Side-chain substitutions in a nanobody against a Micrococcales metalloprotease

An isoleucine on the last strand of this Micrococcales metalloprotease sequence lies among side chains from the nanobody's first two binding loops, CDR1 and CDR2. The third, CDR3, reaches other strands, a loop and a helix. All structures and outcomes here are computed predictions, untested by experiment.

Target sequence: MKLTIIRAGGIAGIVARTELDQQALPKSAAKDFAGEVSRARLSDQPPPPPDVPRPDTQLYELNLEWTGREVTARYTDDSLPEDVRLLVAWVDSRPERVESIEL

Starting nanobody: QVQLVESGGGLVQAGGSLRLSCAASGFSLSRYIVGWYRQAPGKQRELVAAILYNGNTAYADFVEGRFTISRGNAKNTVYLQMNSLSVEDTAVYYCATVLLGAYALSLDYWGQGTQVTVSS

Computed backbone of the complex, before any changes:
Amino acid sequence: MKLTIIRAGGIAGIVARTELDQQALPKSAAKDFAGEVSRARLSDQPPPPPDVPRPDTQLYELNLEWTGREVTARYTDDSLPEDVRLLVAWVDSRPERVESIEL
Amino acid sequence: QVQLVESGGGLVQAGGSLRLSCAASGFSLSRYIVGWYRQAPGKQRELVAAILYNGNTAYADFVEGRFTISRGNAKNTVYLQMNSLSVEDTAVYYCATVLLGAYALSLDYWGQGTQVTVSS
């Protein structure tokens, strides 16, 4: 199981990418990761309503993949559910994560 | 008490080089993405280069390998080495800090800017 978090938008002009592979985690942390992903309900998120975003709107894309399967969920800073925020914070706490930036 | 200070700008002939510095005081850059931005008269501010706290870098397409962003962790400073400068690079150059968090990418601090003028 691999999670990719893309954060973009706002006035910074930067796209930030955070990746976490479950196989890079110790057994206890791998179990915690699976629990955080399950709680976030990424496959159950309704599509966001069509809207004109503010110029400073933050965008989130979470891509969860297994062998040959994937789920992609998209949010704004206004639509980010609490359990998704907690998943992102948990991933951001892990030293095993891989981070990069794009312009 | 918290500030970013750019330095190293000036007048240079086309084809020349400059090294800009962005020094932080009152806080540590170690948790921030640092971006170099520029603004020419009558134009919108544009992102030039950015560096992540792990040393990962990204550049705008117009840089075309001429600029290098780097981090001097011991000096709490980020640098922009600019080579092969052209008149098109004339602008005020700013550094800014970007915090990456679960809620937002936010611009927290800006410098005052340093003028770069490239003469033909």
């Amino acid at each position: 199981m691999k999670l990719t978090i893309i954060r973009a938008g706002g006035i910074a002009g930067i796209v930030a990418r955070t990746e976490l592979d479950q196989q890079a985690l110790p057994k206890s942390a791998a179990k915690d990761f699976a629990g955080e992903v399950s709680r976030a309900r990424l496959s159950d998120q309704p599509p966001p309503p069509p809207d004109v975003p503010r110029p400073d709107t933050q965008l989130y894309e979470l891509n969860l993949e297994w062998t040959g399967r994937e789920v992609t969920a998209r949010y704004t800073d206004d639509s980010l559910p609490e359990d998704v925020r907690l998943l992102v914070a948990w991933v951001d706490s892990r030293p095993e994560r891989v981070e990069s930036i794009e312009l | 008490q918290v500030q970013l200070v750019e330095s190293g700008g000036g007048l240079v002939q086309a084809g020349g080089s400059l090294r800009l510095s962005c020094a932080a005081s009152g806080f540590s850059l170690s948790r921030y993405i640092v971006g170099w931005y520029r603004q020419a008269p009558g134009k919108q501010r544009e992102l030039v280069a950015a560096i992540l706290y792990n040393g990962n870098t990204a550049y705008a397409d117009f840089v075309e390998g001429r600029f290098t962003i780097s981090r001097g962790n011991a000096k709490n400073t980020v640098y922009l080495q600019m080579n092969s400068l052209s008149v098109e690079d004339t602008a005020v150059y700013y550094c800014a800090t970007v915090l990456l968090g679960a809620y937002a990418l936010s611009l927290d601090y800006w410098g005052q800017g340093t003028q770069v003028t490239v003469s033909s």

Numbering is sequential along each chain, without an antibody scheme. Each variant alters the current lead, initially the starting nanobody, and is compared with it.

1. Could threonine 57 to glutamate boost affinity? No, predicted binding stays about level. This CDR2 threonine only grazes target Ile101, and glutamate finds no lasting partner, suggesting that the position contributes little. The substitution is set aside.

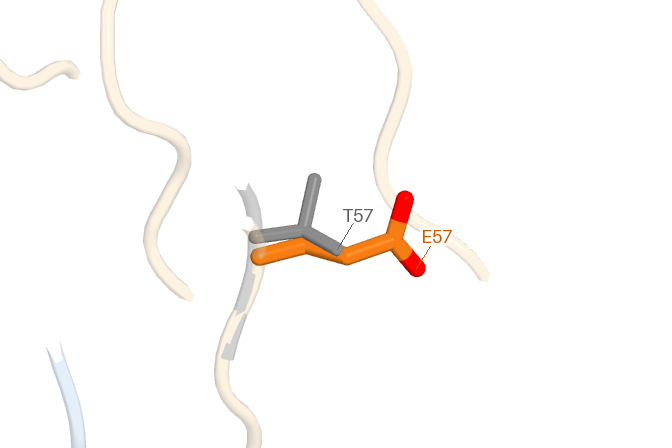
Threonine 57 to glutamate, old side chain gray and new orange, with no target residue (blue in other close-ups) near enough to draw. The close-ups each come from a single predicted structure, whose polar contacts are dashed; the text follows the consensus of the predictions, so the two can differ.

2. With tyrosine 53 to phenylalanine and asparagine 56 to valine, should we expect improvement? No, expect a decline. In CDR2, phenylalanine still rests against target Glu99 but lacks the hydroxyl to hydrogen-bond with it. Valine loses asparagine's bond to the backbone of target Ile101. Either polar loss could be responsible.

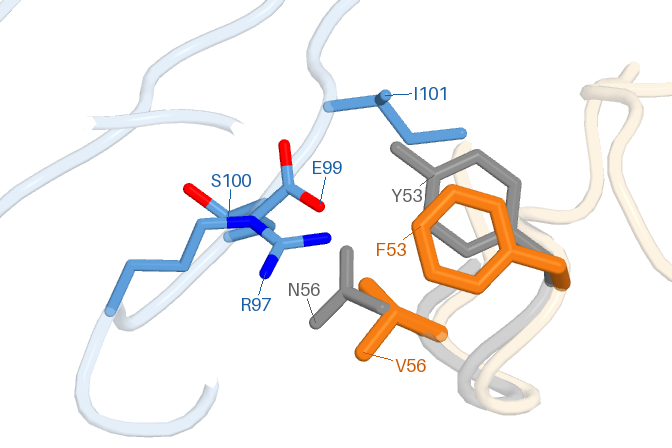
Asparagine 56 to valine and tyrosine 53 to phenylalanine, with target Arg97, Glu99, Ser100 and Ile101.

3. Do tyrosine 53 to glutamate and alanine 102 to valine disrupt association? Yes, weaker association is predicted. Glutamate replaces the hydrogen bond to target Glu99 with a nearby like charge, which probably repels. In CDR3, valine gains a backbone bond to target Tyr60 and trades target Val88 for Arg85. Neither effect is isolated.

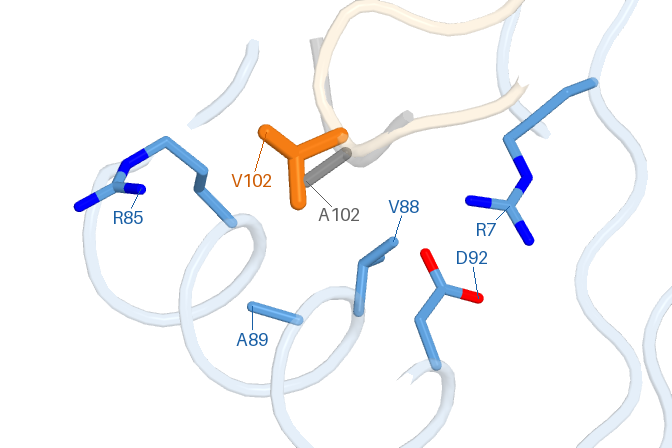
Alanine 102 to valine, with target Arg85, Val88 and Ala89.

4. Is threonine 57 to alanine plus glycine 101 to asparagine better, worse or equivalent? Better, by prediction, and this becomes the current lead. Alanine makes no lasting contact, while asparagine preserves glycine's backbone bond from CDR3 to target Arg7. Binder Tyr53 gains a bond to target Arg97, but did so without benefit in variant 1. The contacts leave the gain unexplained.

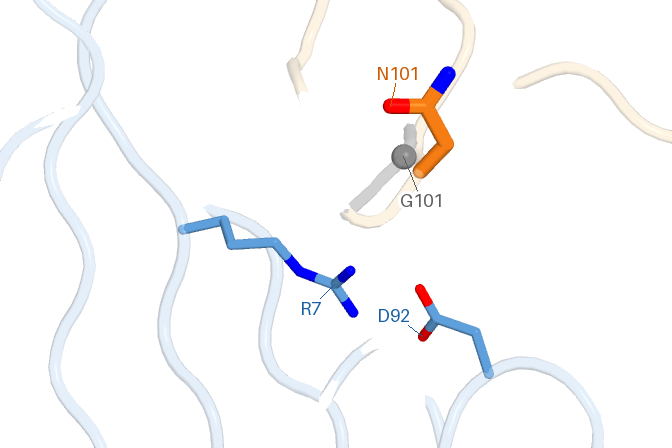
Glycine 101 to asparagine, with target Arg7 and Asp92.

5. Is the leucine 105 to alanine variant predicted to be the better binder? No, it is predicted worse. This CDR3 leucine lies against target Arg7 and bonds through its backbone to target Gln58. Alanine keeps neither interaction, suggesting that the larger side chain holds the loop in place.

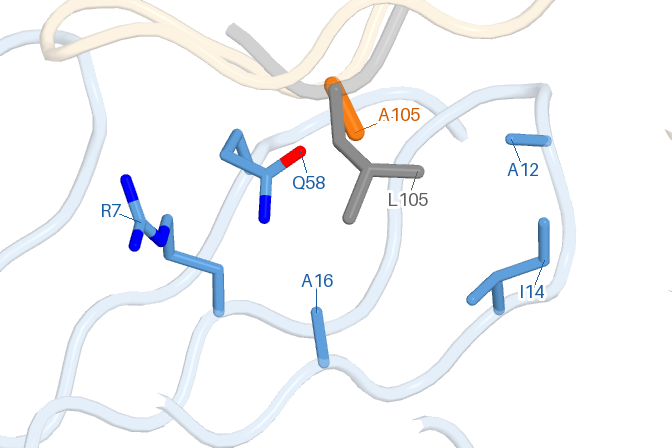
Leucine 105 to alanine, with target Arg7, Ile14 and Gln58.

6. Could leucine 52 to tyrosine and tyrosine 59 to methionine boost affinity? No, they are predicted to reduce it. In CDR2, position 52 still covers target Glu99 through Ile101, and position 59 still skims target Leu103. Binder Asn56, however, shifts its hydrogen bond from the backbone of target Ile101 to that of Glu99, perhaps displaced by the new ring.

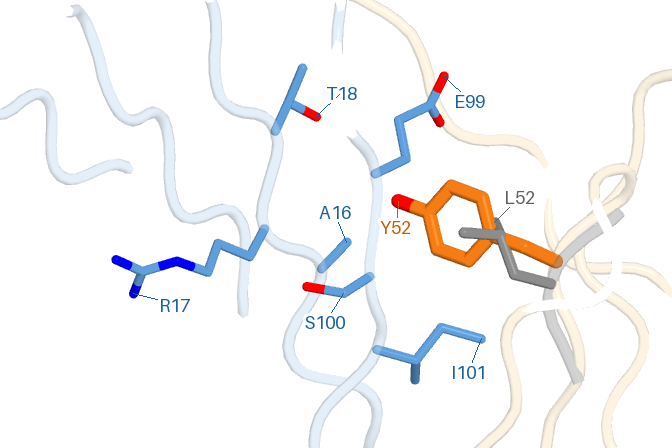
Leucine 52 to tyrosine, with target Glu99, Ser100 and Ile101.

7. If we introduce valine 98 to phenylalanine and tyrosine 103 to proline, should the binder improve? No, expect a decline. Both lie in CDR3. Phenylalanine retains valine's contacts with target Ala12 and Ile14. Proline loses tyrosine's packing and hydrogen bond with target Arg85 and its backbone bond to target Tyr60, a plausible cost, though phenylalanine may contribute.

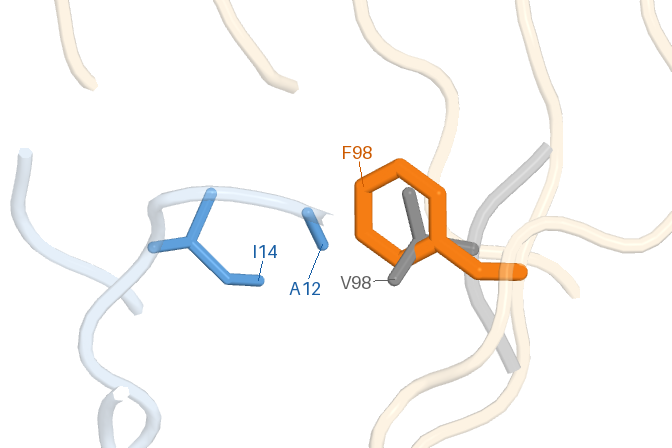
Valine 98 to phenylalanine, with target Ala12 and Ile14.

8. Do leucine 52 to isoleucine and valine 98 to phenylalanine disrupt association? Yes, modelled association weakens. Both positions keep their partners, but binder Ile33 loses target Ile101 and binder Leu107 loses target Ala12. Ile33 also loses that contact in variant 7, so phenylalanine's bulk may wedge the surfaces apart.

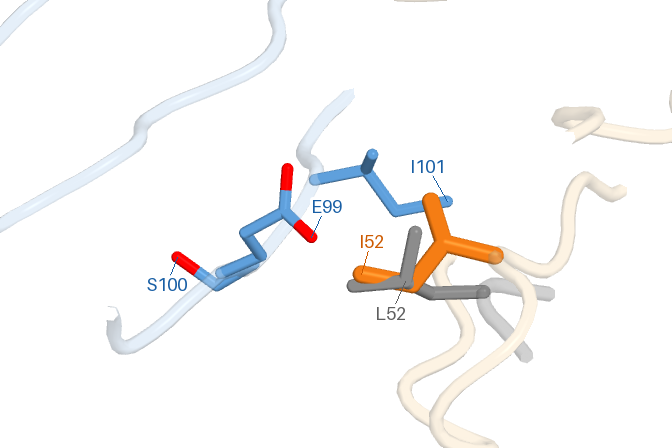
Leucine 52 to isoleucine, with target Glu99, Ser100 and Ile101.

9. Is asparagine 56 to glutamine plus leucine 107 to proline better, worse or equivalent? It is predicted better and becomes the current lead. Glutamine keeps the contact with target Ser100 and the bond to the backbone of target Ile101. Proline, like leucine, sits against target Ile11 and Ala12. Proline may stiffen CDR3, but no new contact explains the gain, and neither substitution earns sole credit.

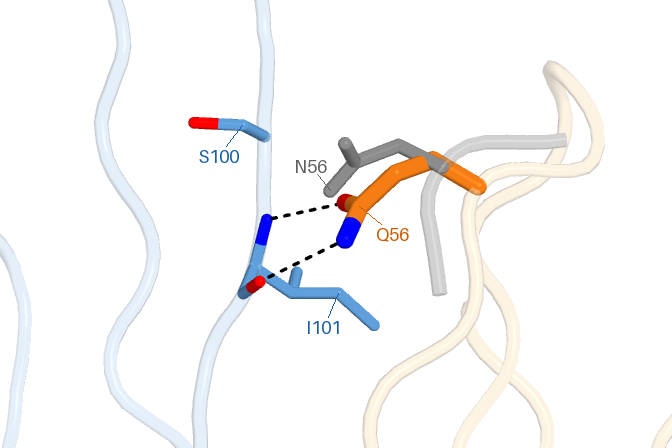
Asparagine 56 to glutamine, with target Ser100 and Ile101.

10. Is asparagine 54 to histidine with alanine 102 to lysine predicted to bind better? No, worse. Histidine adds a bond from CDR2 to the backbone of target Glu99. Lysine, though, gives up alanine's fit against target Arg85, Val88 and Ala89. A long, positive side chain probably suits this arginine-flanked patch poorly.

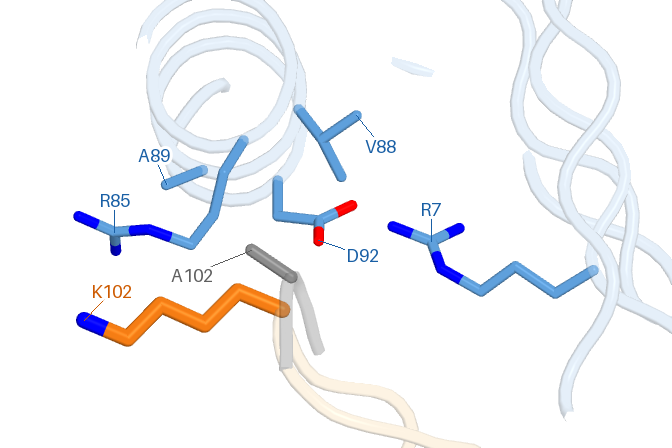
Alanine 102 to lysine, with target Arg7, Arg85, Val88 and Ala89.

11. Could tyrosine 53 to histidine and tyrosine 103 to valine boost affinity? No, computed binding falls. Histidine keeps the hydrogen bond to target Glu99 but loses the packing. Valine leaves target Arg85 and merely brushes target Gln58. Either position may need tyrosine's broad ring.

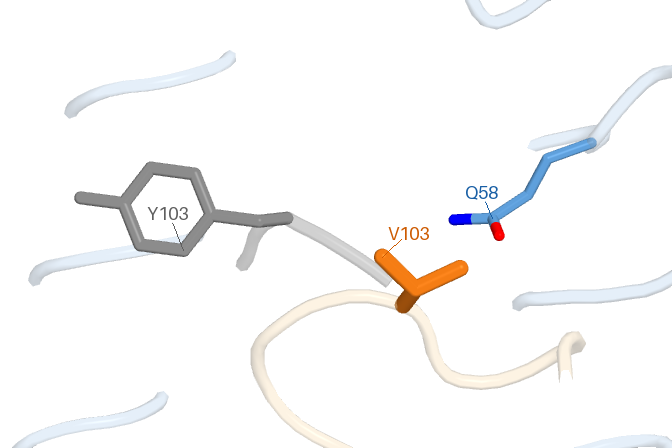
Tyrosine 103 to valine, with target Gln58 and the old binder overlaid on the new pose.

12. With tyrosine 103 to histidine and serine 106 to tryptophan, should we expect improvement? No, a decline is expected. Serine hardly reaches target Ala12, whereas tryptophan settles against target Asp56. Histidine, like proline and valine before it, loses target Arg85, which may outweigh the added CDR3 contact.

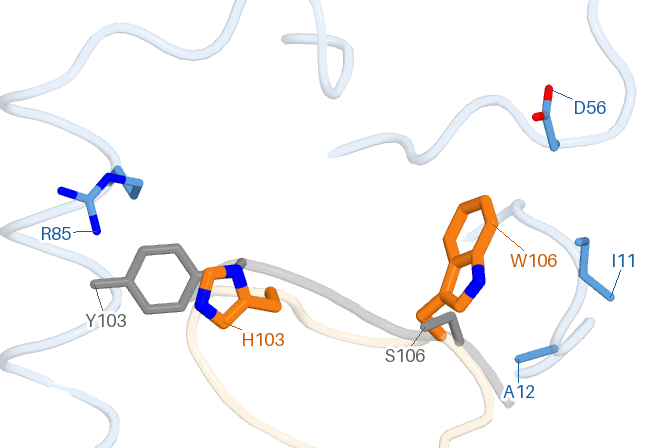
Tyrosine 103 to histidine and serine 106 to tryptophan, with target Ala12, Asp56 and Arg85.

13. Do tyrosine 53 to lysine and proline 107 to aspartate disrupt association? Yes, severely, according to the prediction. Despite its opposite charge, lysine fails to hold target Glu99. Aspartate stays against target Ile11 and Ala12, whose nonpolar side chains probably cannot compensate a charge for lost water. Binder Ile33, Leu47 and Ala50 also lose contacts.

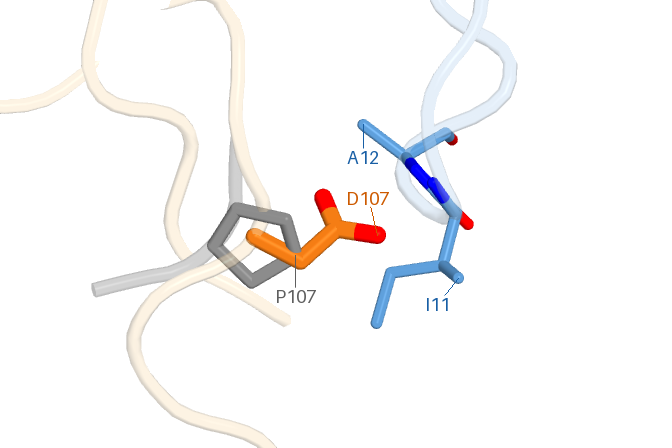
Proline 107 to aspartate, with target Ile11 and Ala12.

14. Is alanine 58 to phenylalanine plus alanine 102 to leucine better, worse or equivalent? Far worse, by prediction. Binder Ala58, in CDR2, nestles against target Ile101, Glu102 and Leu103, while binder Ala102 meets the target helix. The variant cannot be placed reliably, so crowding at either site is only an inference.

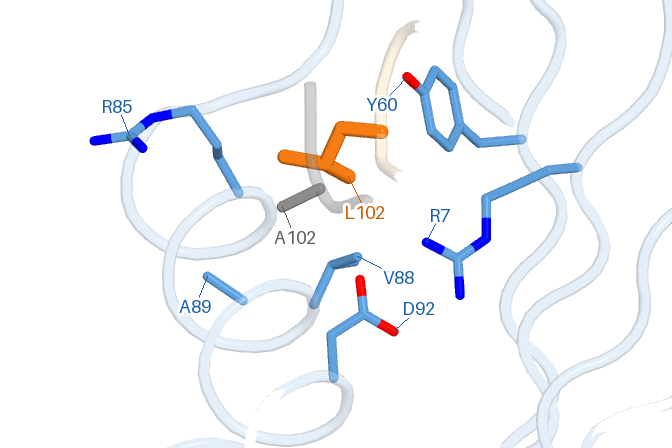
Alanine 102 to leucine, with target Arg85, Val88 and Ala89.

15. Is the alanine 104 to glycine variant predicted to be the better binder? Yes, and it becomes the current lead. Alanine only skims target Gln58 and Tyr60. With glycine, the backbones of binder residues 103 and 104 both hydrogen-bond to Tyr60. Removing the methyl group probably frees CDR3 to adopt this geometry.

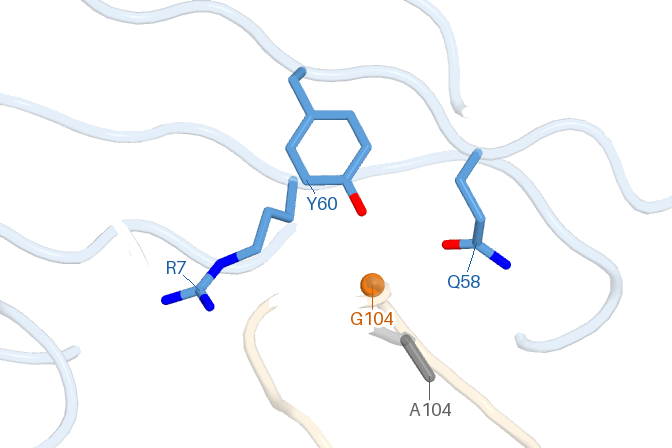
Alanine 104 to glycine, with target Arg7, Gln58 and Tyr60.

16. Could leucine 100 to serine boost affinity? No, predicted binding drops. This CDR3 leucine covers target Arg7 and Ala16, which the short, polar serine scarcely reaches. Lost nonpolar packing is the likely cause.

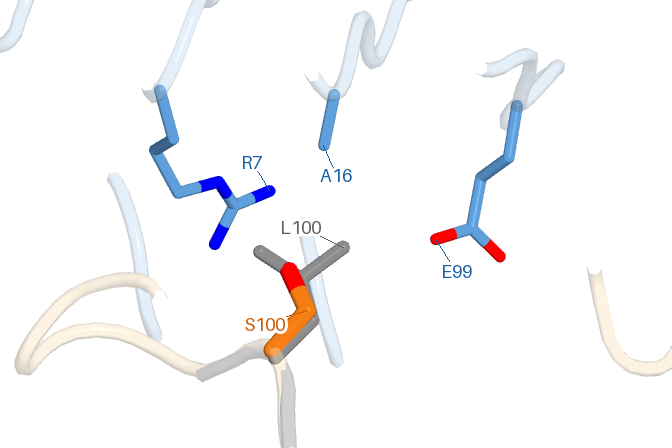
Leucine 100 to serine, with target Arg7 and Ala16.

17. If we introduce isoleucine 33 to tryptophan, should the binder improve? No, expect a steep decline. This CDR1 isoleucine meets target Ile101. With tryptophan, no dependable binding arrangement emerges, perhaps because its double ring cannot fit.

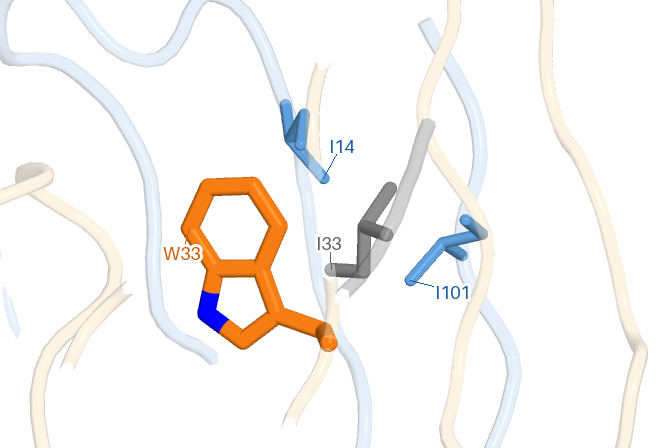
Isoleucine 33 to tryptophan, with target Ile14 and Ile101.

The best design is variant 15, predicted to be far better than the start, with a confidently modelled interface. It carries Gln56, Ala57, Asn101, Gly104 and Pro107.

Final nanobody: QVQLVESGGGLVQAGGSLRLSCAASGFSLSRYIVGWYRQAPGKQRELVAAILYNGQAAYADFVEGRFTISRGNAKNTVYLQMNSLSVEDTAVYYCATVLLNAYGLSPDYWGQGTQVTVSS

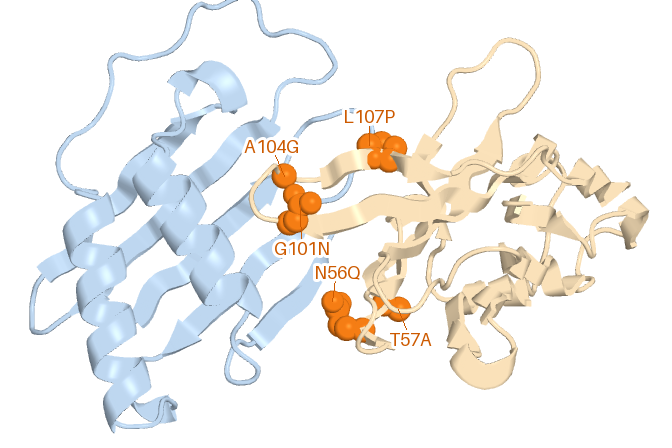
The final complex, target pale blue and binder pale orange, with side chains that differ from the start as orange spheres.

Along the target's last strand, the predictions favor aliphatic side chains at binder positions 33 and 52, a small alanine at 58, tyrosine at 53 for target Glu99, and an amide at 56 for the target backbone. Binder framework residues Tyr37 and Leu47, never varied, meet the loop containing target Ala12.

In CDR3, they favor leucines at 100 and 105 against target Arg7, alanine at 102 against the helix, tyrosine at 103 for target Arg85, and glycine at 104 for backbone bonding to target Tyr60. Compact, nonpolar residues appear to suit binder positions 98 and 107.

The predictions disfavor shortening those leucines or placing tryptophan at binder position 33. Less certainly, since the evidence comes from paired substitutions, they argue against bulk at 58, 98 or 102, charge at 53 or 107, and replacing the tyrosine at 53 or 103.